The target is a bacterial thiol peroxidase.

Target sequence: MLAERFGAVTFKGIPHTVLGSVLQVGDQAPDFVLHANDWRKVTLADTAGKVRLISVVPSLDTGICDAQTRRFNQEATSLGEDVVILTVSADLPYAQRRWCGAAGIDRVQTLSDHMDMNFGDAYGTHIRELRLEQRAIFVVDENDRVTYVAYVPEIAQHPDYDAALAAVRAAAGR

Starting nanobody, numbered sequentially along the chain: EVQLVESGGGVVQPGGSLRLSCVASRITVSETSMAWYRQTPGNQRDWLATIKKSGRLKYADSVKGRFTVSRDNAKNTVYLQMNSLRPEDTALYYCRDRKNDYWGQGTLVTVSS

Here is the predicted structure of the unmutated complex.
């Protein structure tokens, strides 16, 4: 059964419930089925053989989510061709496509969990009351092992971008 | 345009060895990350091994210790040495240019008892 973690995240200081178990470094990364901007299904296996920087945001339409996505898009060139950056939110694929076009984002792939929140349930980011993702970052190596995890305890806080990027570089074996 | 041509596939008994070759044109294999994948009918392509621009090697857990990726820069060729082959290694094997996302057409390996 899906874990219910009361108070695991706050929104403007108000506690909310997050569904799913917390991932730890060393775990086998769960699979998922997400939708790309054109509604094509994307799974963890579709990215096999690359290091995955999985950037999870509540919604691309907020300032911090925008900044998080732009920061990783900006860093993408220096991370190289053996890294893929996936930005996951519960926004509809249509909304994500519109955001990408307006923002000029072309180095990260936005993926939608809107259909059934299966990513959020498996990765422990599904905020039950809001049906949004908790802000989080995961690094998953080429063999699908979690090598870095950060759950941001308040939705309106920035993650540690430098720690996440360092973890990506370490996993890529730069 | 980039072309990747795999060769060296064939029929081999369990426990046997094969060396696959991937000859590249219009790219330099030492200036890009090159990888090997395999595919069985009805399944997604499985990543097997990568040789990075730097020369660093990465392997899927399923083949680590049995397969070795290497390259010969003078011949612009990437190799996959496959040892201790098992029936489950039967697949179509592809090389891939990771930077430009080009694939070869594949070479068939059959491991039959």
């Amino acid at each position: 059964m899906l874990a219910e973690r009361f108070g695991a995240v706050t929104f403007k200081g108000i506690p909310h419930t997050v569904l799913g178990s917390v991932l730890q470094v060393g775990d086998q990364a769960p699979d998922f089925v997400l939708h790309a901007n054109d509604w094509r299904k994307v799974t963890l296996a579709d990215t096999a053989g690359k290091v995955r920087l999985i950037s999870v945001v509540p919604s691309l339409d907020t300032g911090i989510c925008d900044a998080q996505t732009r920061r990783f898009n900006q860093e993408a060139t220096s991370l190289g061709e053996d890294v893929v950056i996936l930005t996951v939110s519960a926004d509809l694929p249509y909304a994500q496509r519109r955001w990408c076009g307006a923002a000029g984002i072309d180095r990260v792939q936005t993926l939608s969990d809107h259909m059934d929140m299966n990513f959020g349930d498996a990765y422990g980011t599904h905020i039950r009351e809001l049906r949004l993702e908790q802000r989080a970052i995961f690094v998953v190596d080429e063999n699908d092992r979690v090598t870095y995890v950060a759950y941001v305890p308040e939705i309106a806080q920035h993650p540690d971008y430098d720690a996440a990027l360092a973890a990506v570089r370490a996993a890529a074996g730069r | 345009e980039v072309q990747l041509v795999e060769s060296g596939g064939g029929v081999v008994q369990p426990g046997g060895s094969l060396r696959l070759s991937c000859v590249a044109s219009r790219i330099t294999v030492s200036e890009t990350s090159m990888a090997w994948y395999r595919q069985t009918p009805g399944n997604q392509r499985d990543w097997l091994a990568t040789i990075k621009k730097s020369g660093r090697l990465k392997y899927a857990d399923s083949v680590k210790g049995r397969f070795t990726v290497s390259r010969d820069n003078a011949k612009n060729t990437v190799y996959l040495q496959m040892n201790s082959l098992r029936p489950e290694d039967t697949a179509l094997y592809y090389c891939r240019d990771r930077k430009n996302d080009y694939w070869g057409q594949g070479t068939l390996v059959t491991v039959s008892s």

Every structure and every effect described here comes from computation, and none from a binding measurement.

The first variant carries S54D in the nanobody's CDR2, where Ser54 has no lasting contact with the target. Computed binding goes down sharply, and the model no longer settles on a convincing complex. No lost contact explains this, though added negative charge may be unwelcome near a site rich in acidic residues. The starting design remains the incumbent.

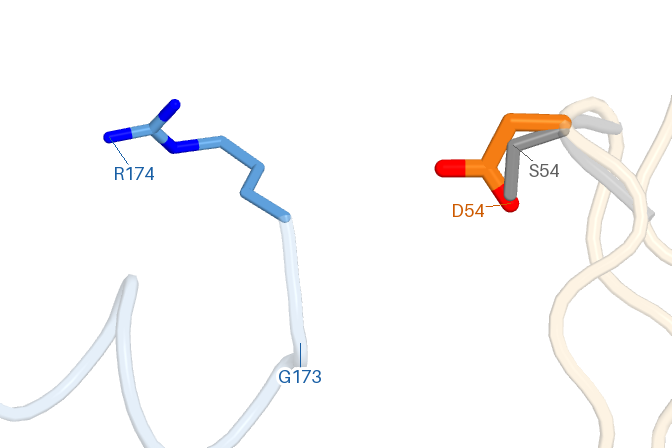
S54D laid onto the earlier design's pose near target Gly173 and Arg174, with the old side chain in gray, the new one in orange and target residues in blue. Only one of the repeated predictions is pictured each time, with dashes for its possible hydrogen bonds; the text follows the consensus of the predictions, so the two can differ.

K52Y and Y59S arrive together in CDR2. Lys52 donates a hydrogen bond to the backbone of target Ala172, while Tyr59 uses its own backbone to bond with target Asn143. The pair is predicted to impair binding severely and is discarded. No reliable pose emerges. Losing the lysine's charge is a plausible cause, but the two replacements cannot be separated.

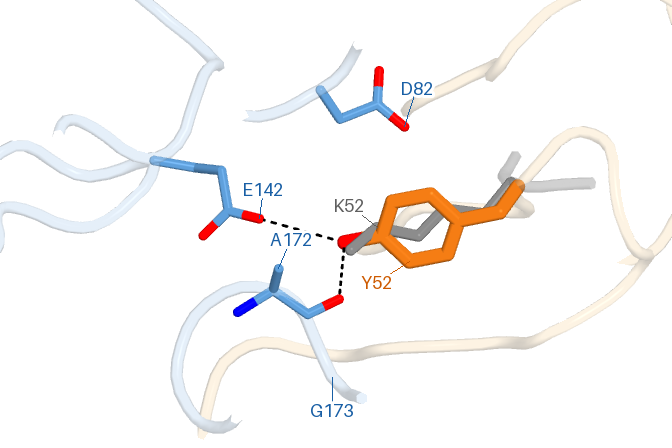
K52Y with target Asp82, Glu142, Ala172 and Gly173.

In CDR1, T32Y replaces a threonine that only grazes target Glu81. The predicted effect is positive, and this variant becomes the incumbent. The tyrosine makes just as little contact, but its neighbor Ser33 gains a hydrogen bond to Glu81. The benefit may therefore be indirect, with the larger residue adjusting how the loop sits.

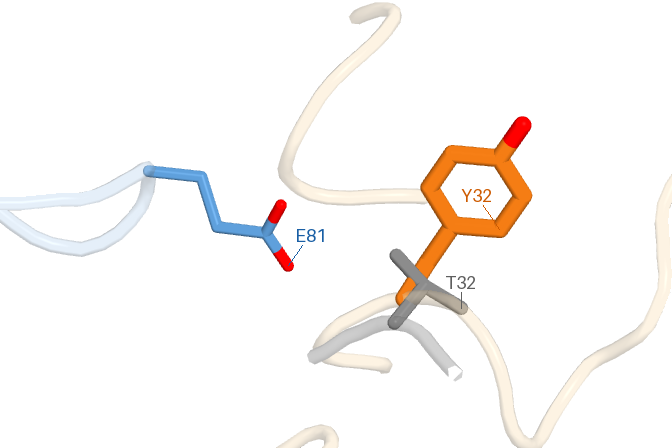
T32Y with target Glu81.

R56S shortens a CDR2 arginine that hydrogen-bonds to the backbone of Gly173, near the target's C-terminus. Computed binding falls steeply, so Arg56 stays. The variant has no dependable docking position. Serine probably lacks both the reach and the positive charge that suit the end of the target chain.

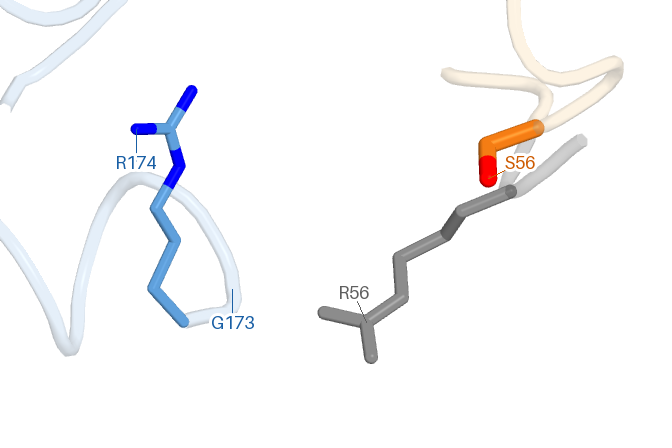
R56S with target Gly173 and Arg174.

The next variant combines R56E with R98K. Arg56 has its bond to Gly173, while Arg98 in CDR3 bonds to the backbone of target Gly49, rests against Lys50 and forms a salt bridge with Asp82. The combination is predicted to be strongly deleterious and is dropped. Again the complex cannot be placed with confidence. Charge reversal at 56 would fit the serine result, although the lysine at 98 could contribute.

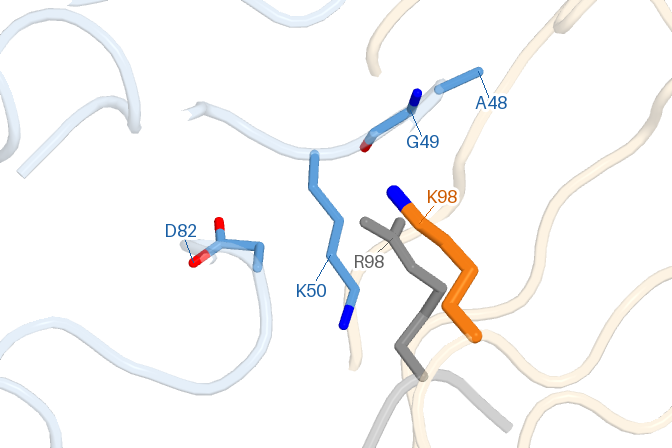
R98K with target Ala48, Gly49, Lys50 and Asp82.

R98F changes that same CDR3 arginine alone, giving up its hydrogen bond to Gly49 and its salt bridge to Asp82. Computed binding goes up by a large margin, making this the new incumbent. The phenylalanine lies against target Gly49, Lys50, Glu81 and Asp82. Binder Ser33 loses its bond to Asp82, but Lys52 now forms salt bridges with both Asp82 and Glu142.

Charged residues have backbone and methylene groups that a flat ring can cover. The likely gain comes from this packing, from removing a positive charge beside Lys50, and from Lys52 taking over the pairing with Asp82.

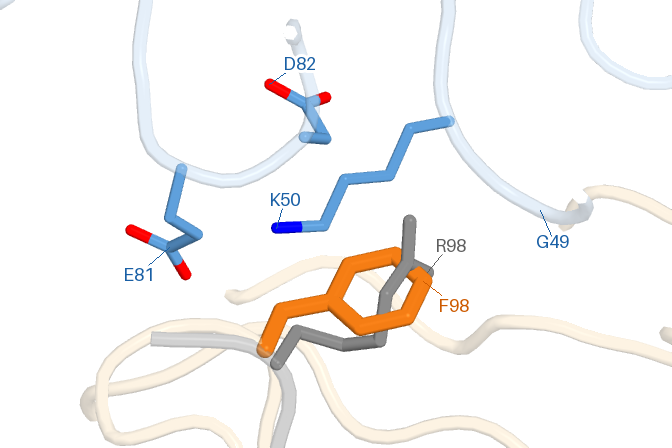
R98F with target Gly49, Lys50, Glu81 and Asp82.

R96D reverses the charge of a CDR3 arginine that sits close to the similarly charged target Lys50. The replacement is predicted to impair binding and is not kept. Aspartate finds no stable partner, and binder Ser33 loses its hydrogen bonds and packing with Glu81. Arg96 may help organize the binding loops, or suit the site's overall acidity, enough to outweigh one local repulsion.

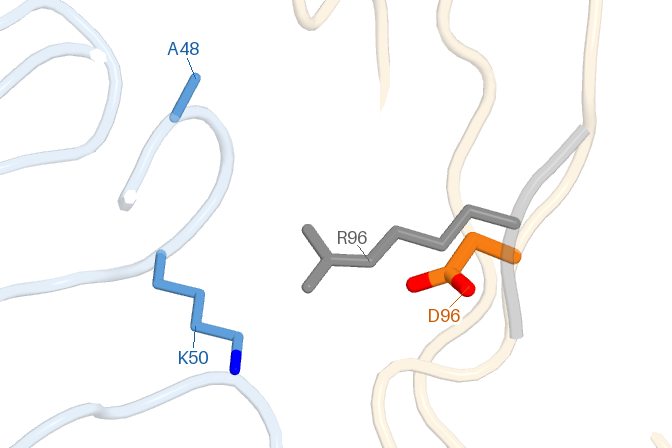
R96D with target Ala48 and Lys50.

S33Y puts a large ring in place of the CDR1 serine that nestles against target Glu81 and bonds to it through both backbone and side chain. The predicted effect is strongly negative, and the incumbent stands. Tyrosine keeps the backbone bond, packs against Glu81 and Asp82, and reaches target Arg174 with a hydrogen bond. Elsewhere, however, the Lys52 bridge to Glu142 and the Tyr59 bond to Asn143 disappear. The extra bulk seems to shift the nanobody, buying local contacts at the expense of those in CDR2.

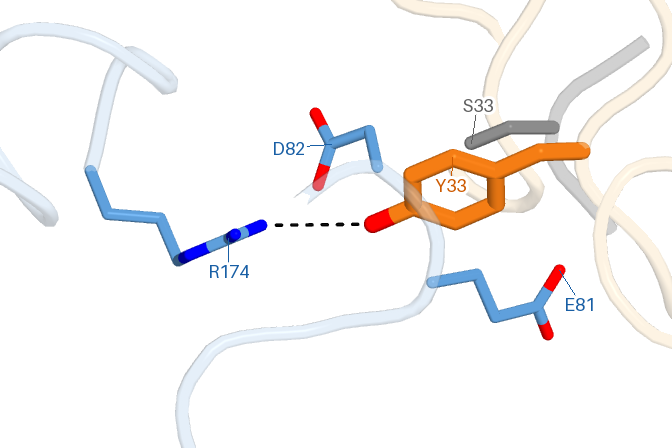
S33Y with target Glu81, Asp82 and Arg174.

K58R and Y59I alter adjacent CDR2 positions. Lys58 has a salt bridge with target Glu142 and a hydrogen bond to the backbone of Ala171, and Tyr59 has its backbone bond to Asn143. Together they are predicted to improve binding, and both enter the incumbent.

Arg58 gives up the Ala171 bond but bridges to both Asp141 and Glu142, also packing against the latter. Ile59 preserves the backbone bond. Binder Arg56 gains a hydrogen bond to the backbone of Ala172 and Asp61 gains one to Asn143, while Ser33 loses one to Glu81. Arginine's broad charged tip is well suited to neighboring carboxylates, though this variant cannot assign the gain to either replacement.

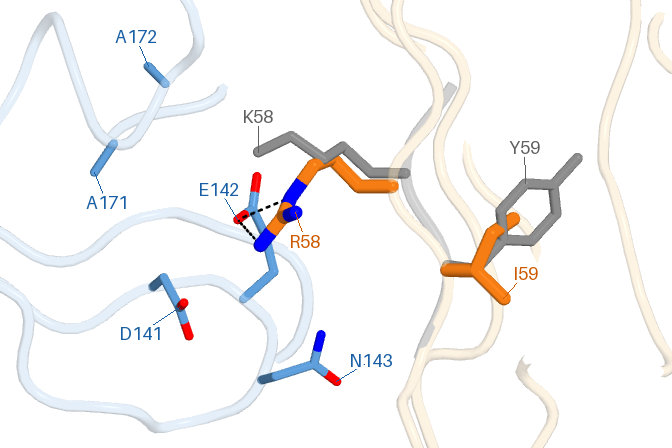
K58R and Y59I with target Asp141, Glu142, Asn143, Ala171 and Ala172.

R56K and F98Y are both conservative replacements. Arg56 currently bonds to the Ala172 backbone and leans on Gly173, and Phe98 covers Gly49, Lys50, Glu81 and Asp82. The pair is predicted to be neutral, leaving the incumbent in place. Lys56 bonds to the backbone of Gly173, while Tyr98 bonds to that of Gly49 and retains the remaining packing. Arg58 loses its bridge to Asp141. Unless opposing effects cancel, a long positive side chain at 56 and an aromatic ring at 98 appear to be what counts.

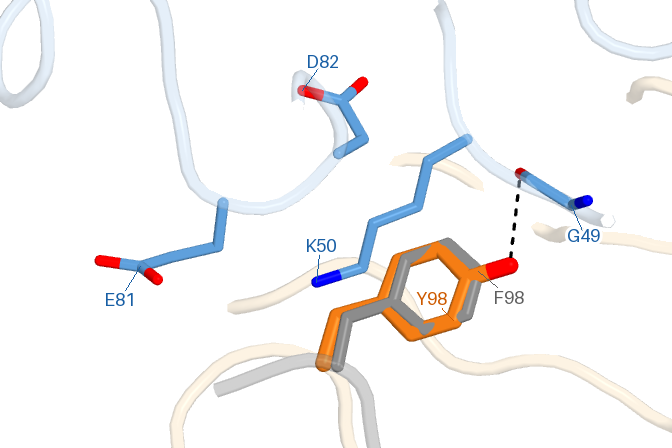
F98Y with target Gly49, Lys50, Glu81 and Asp82.

R58Q substitutes a neutral amide for the arginine that pairs with target Asp141 and Glu142. Computed binding drops a long way, and the replacement is set aside. Glutamine still touches Glu142, but the salt bridges are gone, as is the backbone bond from Ile59 to Asn143. This suggests that the position needs positive charge, which may also hold the adjacent backbone in place.

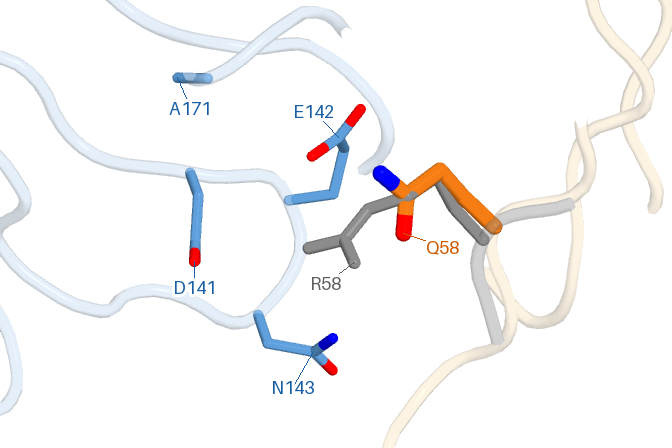
R58Q with target Asp141, Glu142, Asn143 and Ala171.

R58Y tries an aromatic ring in place of the same arginine and its salt bridges. This is predicted to be highly deleterious, so Arg58 is retained. The model gives no trustworthy arrangement of the two proteins. As with glutamine, the missing charge is the likeliest explanation, and the exchange of arginine for a ring that helped at 98 does not transfer here.

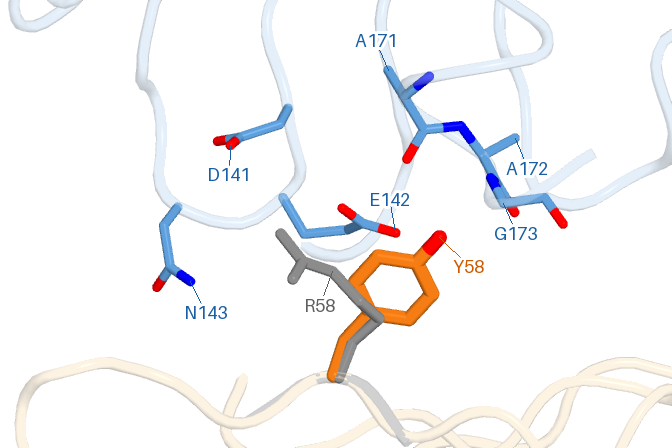
R58Y laid onto the earlier design's pose, with target Asp141, Glu142, Asn143 and Ala171 to Gly173.

R96V and K99I swap positive CDR3 residues for hydrophobic ones. Arg96 lies near target Lys50, and Lys99 only brushes Glu81. The predicted effect is large and negative, and neither is carried forward. Ile99 packs against Glu81, while Val96 makes no persistent contact. Arg56 loses its bond to Ala172, Arg58 its bridge to Asp141, and Phe98 its packing on Gly49. These scattered losses suggest a shifted pose. Removing Arg96 was also unfavorable earlier, but either replacement could be responsible here.

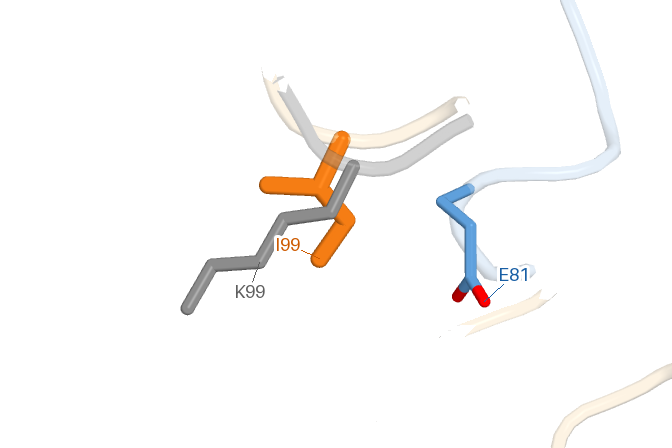
K99I with target Glu81.

N100H changes a CDR3 asparagine that has no regular contact with the target. Computed binding is essentially unchanged, and the incumbent keeps Asn100. Histidine does not engage the target either, which probably explains the indifference.

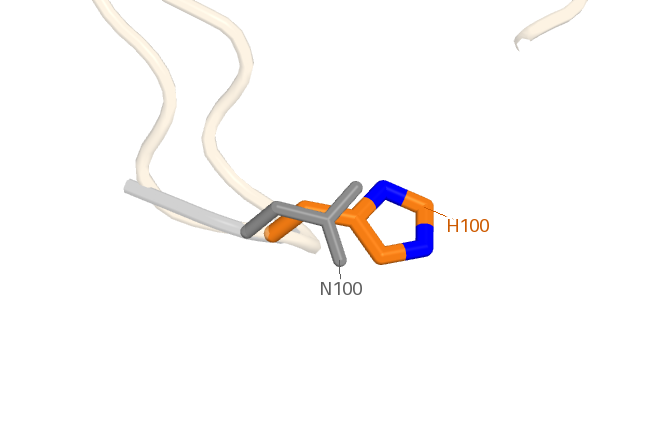
N100H, with no target residue close enough to be drawn.

I59N makes a polar residue of the CDR2 isoleucine whose backbone bonds to target Asn143. The replacement is predicted to be neutral, so Ile59 stays. Asparagine makes the same bond, as expected for a contact that does not involve the side chain. Arg58 again loses its bridge to Asp141 without evident cost, suggesting that Glu142 is its more important partner.

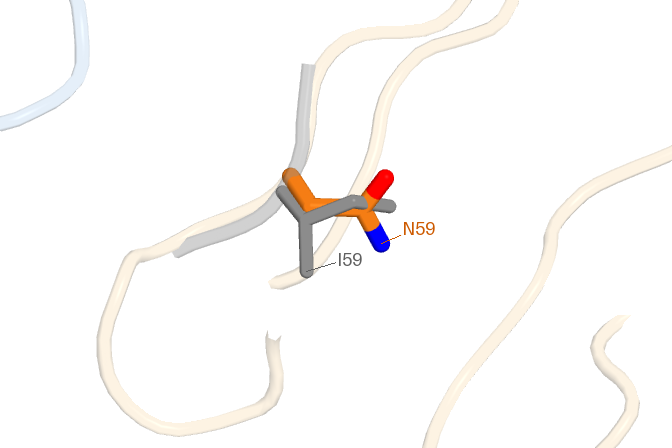
I59N, with no target residue near enough to show.

S33R lengthens the CDR1 serine, which in the incumbent makes only glancing contact with target Asp82. It is predicted to impair binding greatly and is rejected. No credible pose is found, despite the acidic partners nearby. Taken with the tyrosine result, this points to a position with little room for a large side chain.

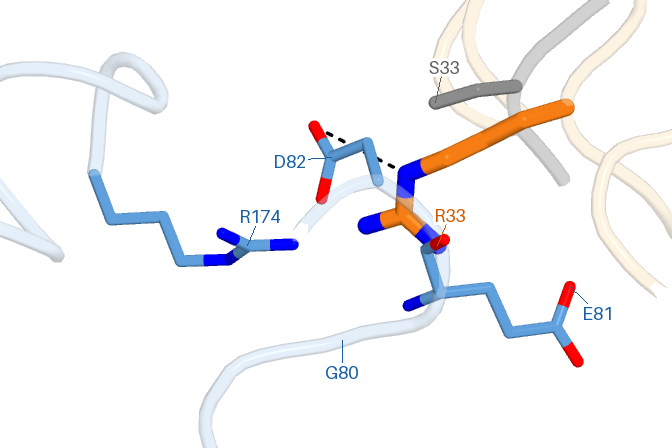
S33R with target Gly80, Glu81, Asp82 and Arg174.

The best design overall carries T32Y, K58R, Y59I and R98F. Its modelled interface is confident, and its predicted binding is far better than that of the starting nanobody.

Final sequence: EVQLVESGGGVVQPGGSLRLSCVASRITVSEYSMAWYRQTPGNQRDWLATIKKSGRLRIADSVKGRFTVSRDNAKNTVYLQMNSLRPEDTALYYCRDFKNDYWGQGTLVTVSS

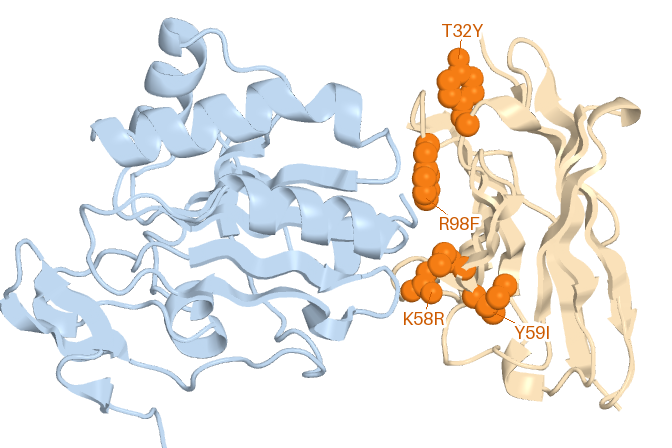
The final complex, with the target in pale blue, the binder in pale orange and side chains that differ from the start as orange spheres.

For this target, the predictions favor positive charge in CDR2 together with an aromatic ring in CDR3. Binder Lys52 pairs with target Asp82 and Glu142, Arg58 pairs with Asp141 and Glu142, and a long basic residue at 56 reaches the backbone around Ala172 and Gly173. Phenylalanine at 98 covers Gly49, Lys50, Glu81 and Asp82, and tyrosine appears compatible there too. Tyrosine is also favored over threonine at 32, probably indirectly.

The nanobody framework completes the modelled interface, with Tyr37 on target Ala48, Gln44 on Asp46, Trp47 against Ala48, Gly49 and Glu142, and Asp61 on Asn143, although none of these was varied. Position 59 contributes through its backbone and, like position 100, allows some choice of side chain.

The predictions argue against large residues at 33, aspartate at 54, and loss of positive charge at 56 or 58. They also favor keeping Arg96, even though it sits beside the target's Lys50.